# Reshaping a minibinder against the anti-sigma F factor antagonist

Our target is the anti-sigma F factor antagonist from Bacillota: MEIDLKVIRNTLVVKISGELDLLVAEKLRREIDSKIQSQQVKNLVLNLEKVSFIDSSGLGVIIGRYKRMNAENGRMYIVGASPAVEKILIFSGINKLVPLYRSEQDIINI

Our starting minibinder is: SPPVRTVKDVAELLIELAKRLQEGASLEEVIEELEEKLKDAEEEGKEEVYRLLKIFIDDVEEFLEDSEDSEEDRQIVAAFLRASAYVLRRRNQ

Structure prediction before any mutation:
């Protein structure tokens, strides 16, 4: 299981490897919320380039953190989603809430 | 409403509820139907269906903590239900 968090100025970058399932989602929820609470996080970037699978618990983390960032006047982004994960995000309309980019370098205004 | 006995039935329910939200149904109505199906699954011994519905209900309730059934909240829940249905459909391949 593989979650890496880095804060650079006001941007929290979270890189996840493997499957984004219930156990990972619970840990991810706790670790992201801890950083937001303890630091001035204006941008949350979820890097999914090494995520092979996402279930409903993982989708819940994405949406829940979007709502939290939005409530605190911050922004959220997803980068590196595989074609399979991207199809889920587009089909659902989550991409209309959380912008999708190919890589962290492609995000404008971070 | 149709009975929900299988994972496929759960996926169909989620799509239907997302459509009803887009058509003006309240979040309360959607949550009540999910809870009704949860109770049915428990009574019928449909353990996998029960567990899935419980996870969805818990997630939706987290999204809506302090919510007043805003249009944004309905859009968030609809997106979650659609995404979850898509994942469930692919799991059954």
């Amino acid at each position: 299981m593989e979650i890496d968090l880095k804060v650079i100025r006001n941007t929290l970058v979270v890189k996840i490897s493997g499957e984004l399932d219930l156990l990972v989602a619970e840990k991810l929820r706790r670790e992201i919320d801890s950083k937001i609470q303890s630091q001035q996080v204006k941008n949350l970037v979820l890097n999914l380039e090494k995520v092979s699978f996402i279930d409903s618990s993982g989708l819940g983390v994405i949406i829940g953190r979007y709502k939290r960032m939005n409530a605190e006047n911050g922004r959220m982004y997803i980068v590196g989603a595989s074609p399979a994960v991207e199809k889920i995000l587009i089909f659902s309309g989550i991409n209309k809430l959380v912008p999708l980019y190919r890589s962290e370098q492609d995000i404008i205004n971070i | 409403s149709p009975p929900v006995r299988t994972v496929k039935d759960v996926a169909e329910l989620l799509i239907e509820l997302a459509k009803r939200l887009q058509e003006g149904a309240s979040l309360e109505e959607v949550i009540e139907e999910l809870e009704e199906k949860l109770k049915d699954a428990e009574e019928e011994g449909k353990e996998e269906v029960y567990r899935l519905l419980k996870i969805f209900i818990d997630d939706v309730e987290e999204f809506l903590e302090d919510s007043e059934d805003s249009e944004e909240d309905r859009q968030i829940v609809a997106a979650f239900l659609r995404a979850s249905a898509y994942v469930l459909r692919r799991r059954n391949q």

Every structure and binding effect here is computed rather than measured.

## The central hydrophobic patch

Introducing E62L/E72T/F80T/V87I into the binder sharply lowers its predicted affinity. In the parent, meaning our best design so far, E62 forms salt bridges with target R29 and R65, and F80 covers target S56, L59, G60 and I63. Losing that charge and that ring could both hurt, but the mutant has no reliable placement to inspect. We keep the parent unless a mutant beats it.

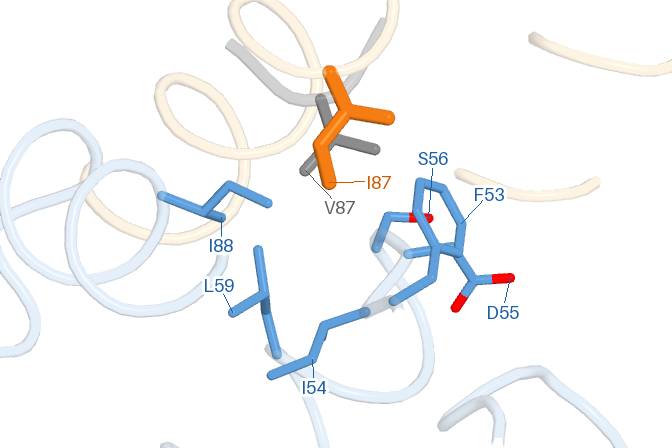
Binder V87I near target F53 and I88, with the old side chain gray, the new one orange and target residues blue. Each close-up shows one of several predicted models, with close polar atoms joined by dashes; the text goes by what most predictions agree on, which may be fewer bonds.

Swapped into the parent, F80I/Y86E severely impairs modelled binding. The binder gives up the F80 ring over target L59 and I63, and the Y86 ring against target I88 and F91. No convincing complex emerges, so we can only infer that a carboxylate suits this greasy surface poorly.

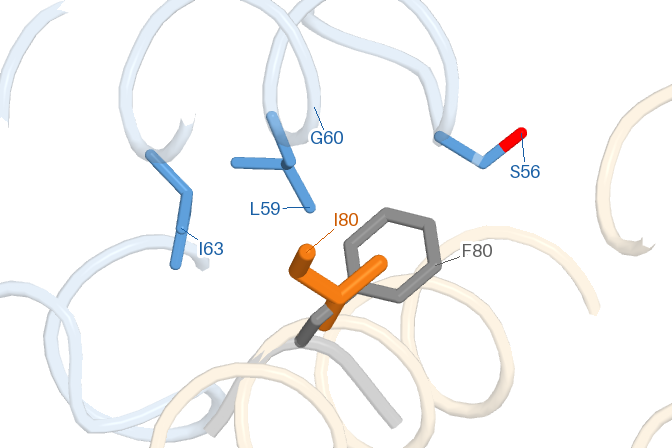
Binder F80I beside target S56, L59, G60 and I63.

The F63L/L64K/A83F/S84K mutant is predicted to associate far less readily than the parent. Binder A83 rests on target L59, and binder S84 grazes target S56 and L59. Large side chains may not fit there, though the uncertain docking lets us blame no single replacement.

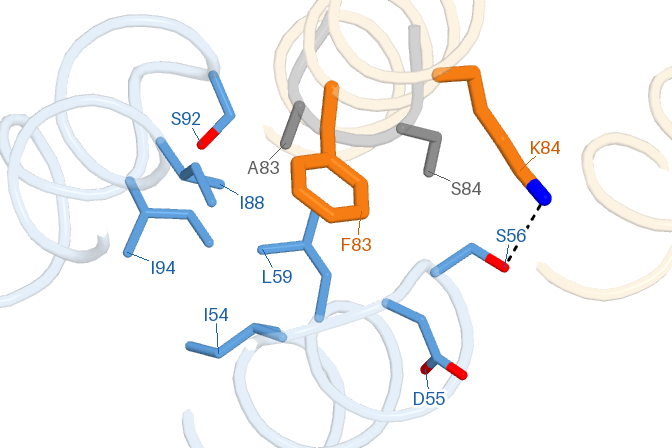
Binder A83F/S84K among target S56, L59, I88 and S92.

## Helix 4 and its neighbours

The predicted effect of A79Y/L88I on binding is an improvement. Binder A79 hardly reaches the target, whereas tyrosine lies against target S92, G93 and L97. Nearby, binder I76 picks up target L97. Binder position 88 makes no lasting contact either way, so the added ring is the likelier cause. We carry both replacements forward.

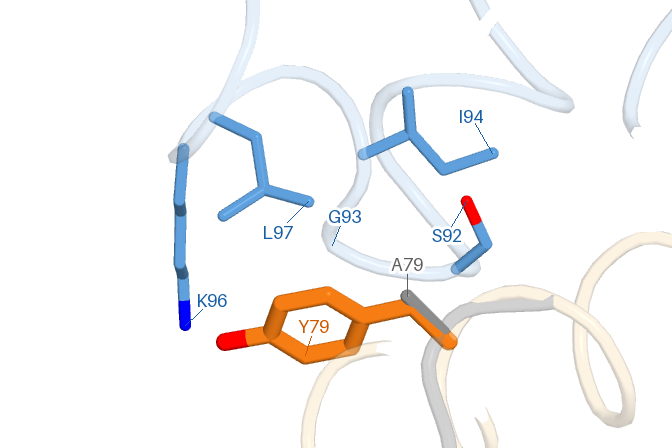
Binder A79Y beside target S92, G93 and L97.

In the R82E/S84Q/Y86E/R91Q mutant, computed recognition of the target is far poorer. The parent's R82 leans on target F91 and S92, its Y86 on target I88 and F91, and its R91 on target F53. The mutant finds no dependable arrangement, perhaps because acidic groups now face a largely nonpolar patch.

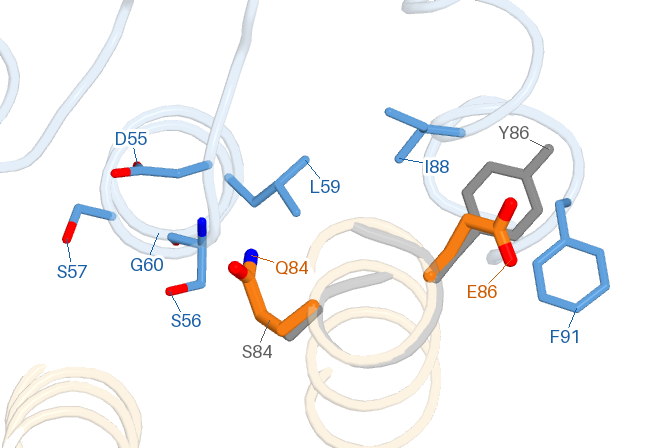
Binder Y86E/S84Q, overlaid on the parent's pose, near target S56, L59, I88 and F91.

Expected affinity after I55N/F63Y/D73N/A83K stands far below the parent's. D73N removes the charge that pairs with target K67, A83K puts a long, charged chain where a methyl meets target L59, and F63Y adds a hydroxyl near target I63 and G64. Any of these might cost binding, and the complex is too uncertain to tell.

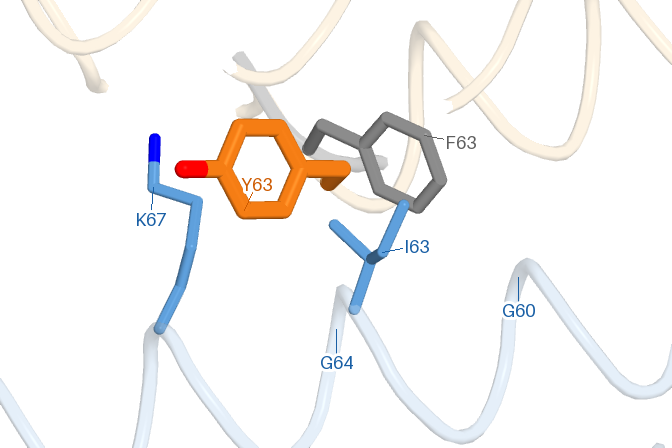
Binder F63Y, overlaid on the parent's pose, near target I63, G64 and K67.

Introducing E72P/Y86H greatly lowers predicted affinity. The smaller, more polar histidine loses the tyrosine's hold on target I88 and F91, and binder R82 also slips off F91. Binder E72 only brushes target Y66 and N70, but proline could disturb helix 4, so both replacements remain suspects.

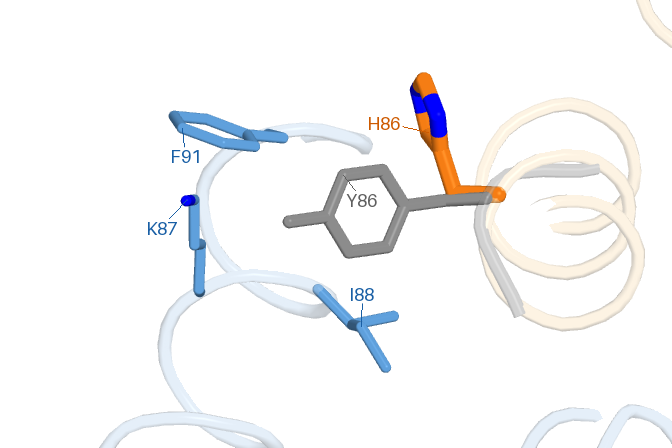
Binder Y86H beside target K87, I88 and F91.

Placed in the parent, I76Y/A83G strongly boosts modelled binding. Isoleucine touches target K67 and L97, while tyrosine spreads across I63 and Y66 as well. Glycine loosens the contact with target L59, yet may let the helix settle differently. Elsewhere, binder D59 trades a salt bridge with target R29 for a hydrogen bond to target S57. We cannot divide the credit, and both replacements join the parent.

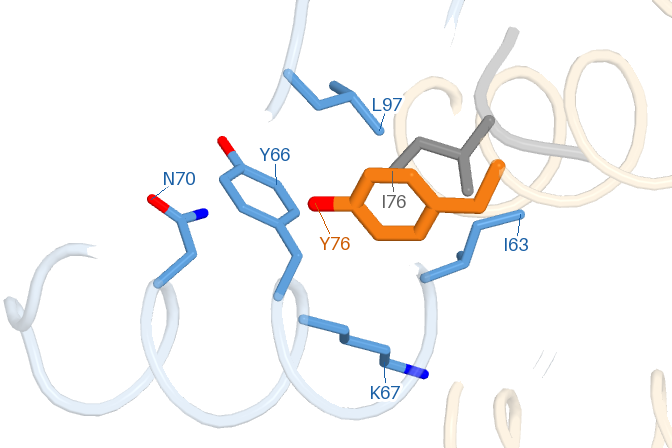
Binder I76Y among target I63, Y66, K67 and L97.

## Helices 3 and 4 side by side

The I55N/F56Y/R82Q/V87Y mutant is expected to associate less readily than this parent. Binder Y87 keeps target F53 and D55 but loses I88, suggesting that compact valine fits better. Binder Q82 hydrogen-bonds to the target backbone at S92 instead of F91. On helix 3, Y56 still meets target S56, while N55 loses an already faint contact.

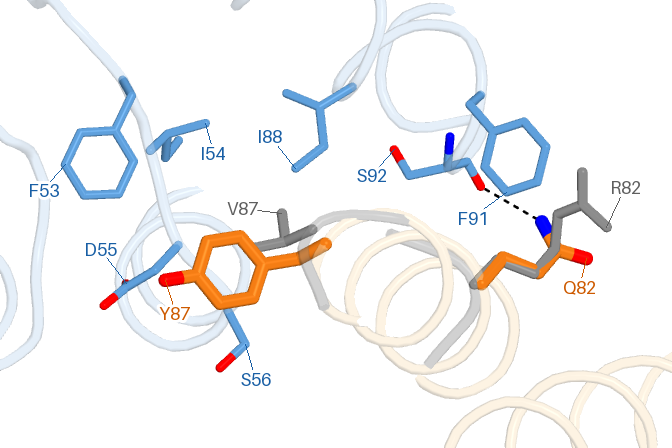
Binder V87Y/R82Q near target F53, D55, I88, F91 and S92.

The computed effect of F63L/E65V/Y76I/F80L is roughly neutral, so the parent stays. Both leucines still reach target I63, and L80 also retains target L59 and G60, so neither position seems to demand a ring. Binder I76 gives up target Y66 and L97. New contacts, including a salt bridge from binder R91 to target E19, may compensate.

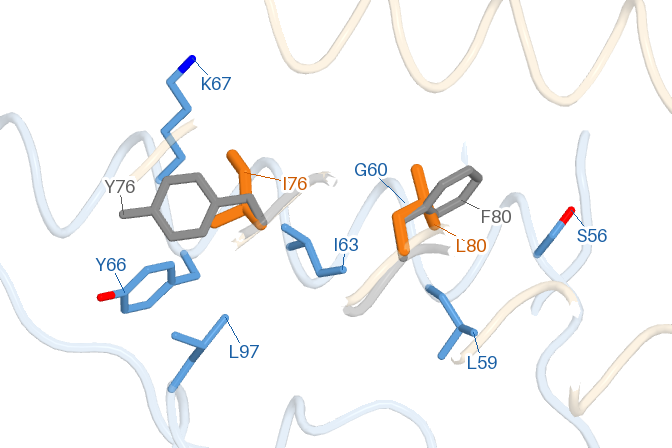
Binder F80L/Y76I near target L59, I63, Y66 and K67.

With I15V/L64K, predicted recognition is much poorer. The shorter valine no longer reaches target F91, and binder position 64 loses its backbone hydrogen bond to target K67. Binder D59 also leaves target S57, which suggests that helix 3 shifts more broadly.

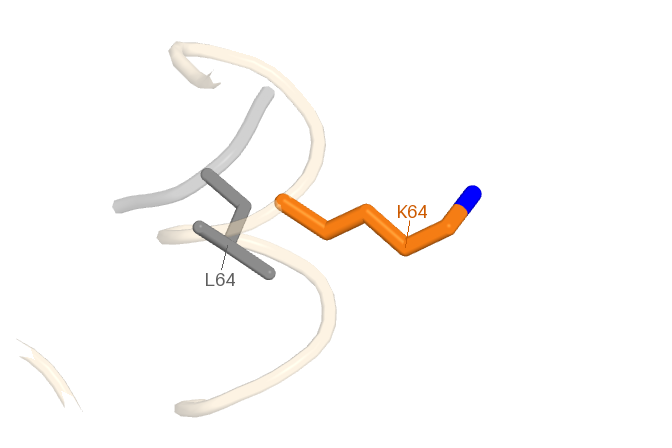
Binder L64K, with the parent overlaid on the new pose and no target residue close enough to draw.

Modelled affinity after E65Q/Q75S/Y76N/R91K falls far below the parent's. Asparagine keeps target L97 but abandons I63, Y66 and K67, plausibly because a short amide cannot cover that hydrophobic surface. The other replacements change their own contacts little: binder K91, for instance, still rests on target F53.

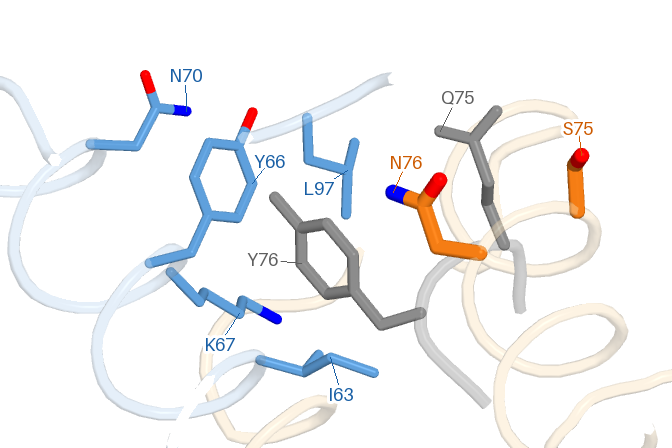
Binder Y76N/Q75S near target I63, Y66, K67 and L97.

## The rim of the interface

Introducing L64Y/Y86I lowers predicted affinity. Binder I86 holds target F91 but loses K87 and I88, so being hydrophobic may not suffice without the ring's reach. Binder position 64 again loses its hydrogen bond to target K67, leaving the cause ambiguous.

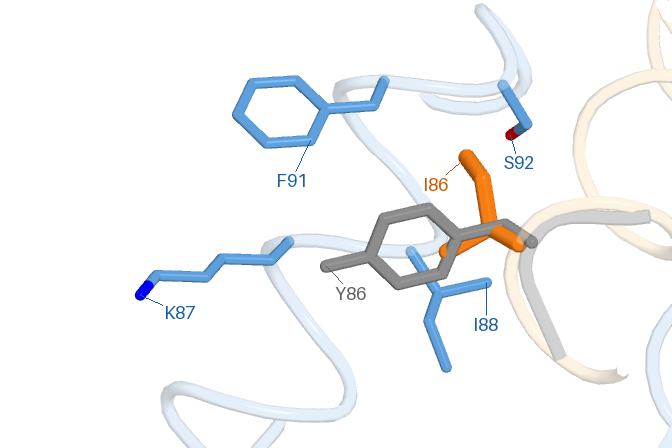
Binder Y86I beside target K87, I88 and F91.

Swapped into the parent, E12D/L52E/F63L/R90L boosts computed binding. Binder R90 only skims target A84, whereas leucine nestles against target F53 and I88, a plausible hydrophobic gain. Binder L63 keeps target I63 and the backbone hydrogen bond to target K67, while D12 and E52 have no persistent partners. Binder S84 gains a hydrogen bond to target S56, and V87 extends to target S56 and L59. All four replacements go forward.

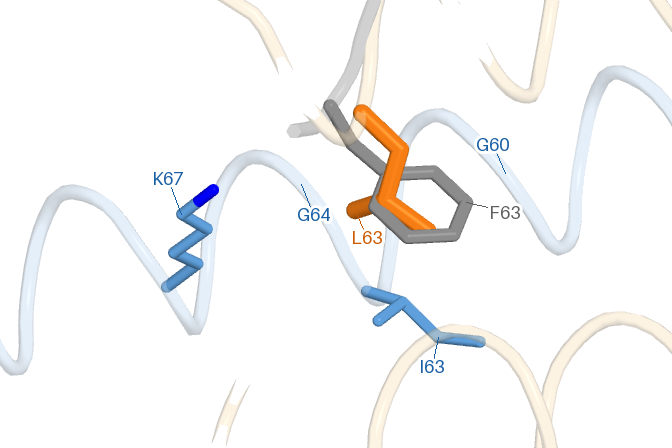
Binder F63L beside target G60, I63, G64 and K67.

The S67E/R91M mutant is predicted to associate less readily than its parent. Glutamate loses the serine's hydrogen bond to target K67 and, despite its charge, forms no salt bridge in return. Methionine still lies on target F53 but cannot pair with target E19 as arginine does. Either polar loss could explain the decline.

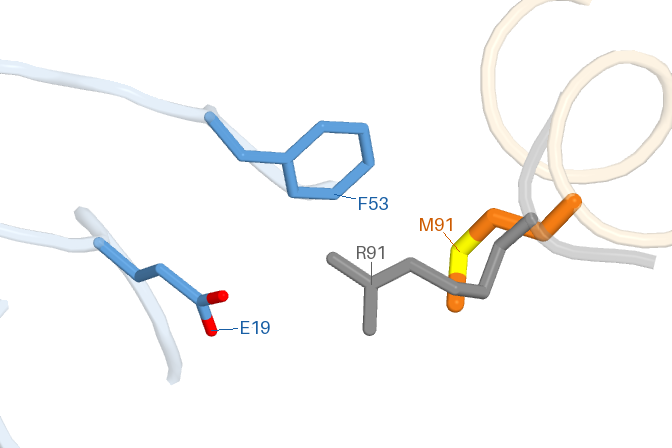
Binder R91M beside target E19 and F53.

The modelled effect of L63N/E65Q on binding is a reduction. Asparagine leaves target I63 and K67 for G60, V61 and a hydrogen bond to R65, while binder Q65 makes no lasting contact. Binder S84 also loses its bond to target S56. The new polar contact apparently does not repay what is lost.

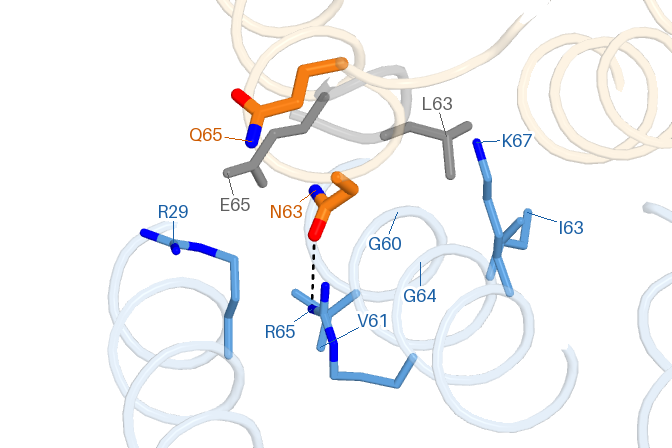
Binder L63N/E65Q near target G60, V61, I63, R65 and K67.

## The whole interface

Our best design carries E12D/L52E/F63L/I76Y/A79Y/A83G/L88I/R90L. It is predicted to bind far better than the starting design, with a confidently modelled interface.

Its sequence is: SPPVRTVKDVADLLIELAKRLQEGASLEEVIEELEEKLKDAEEEGKEEVYRELKIFIDDVEELLEDSEDSEEDRQYVAYFLRGSAYVIRLRNQ

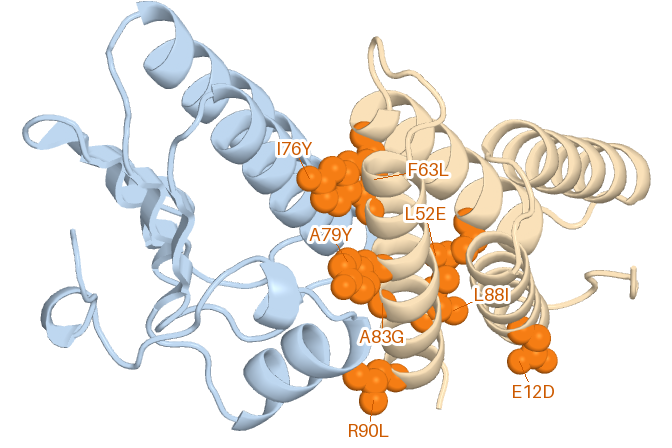
The final complex, with the target pale blue, the binder pale orange and side chains that differ from the start as orange spheres.

So what does this target want? Since replacements always come in groups, our answer is an inference. The predictions favor a long hydrophobic face on binder helix 4. Tyrosines suit position 76 over target I63 and Y66, position 79 over target G93 and L97, and position 86 over target I88 and F91. Phenylalanine at 80 covers target L59 and I63, while valine at 87 and leucine at 90 meet target F53 and I88. Isoleucine at 76 and leucine at 80 appear tolerable, and on helix 3, position 63 accepts leucine or phenylalanine.

Around that core, the predictions favor matched polar partners: binder D59 and S84 for target S57 and S56, binder E62 for target R65, binder S67 and D73 for target K67, and binder R91 for target E19. They disfavor mutants that put bulk at binder positions 83, 84 or 87, put short polar side chains at 63, 76 or 80, or give up the binder's L64, Y86 or R91.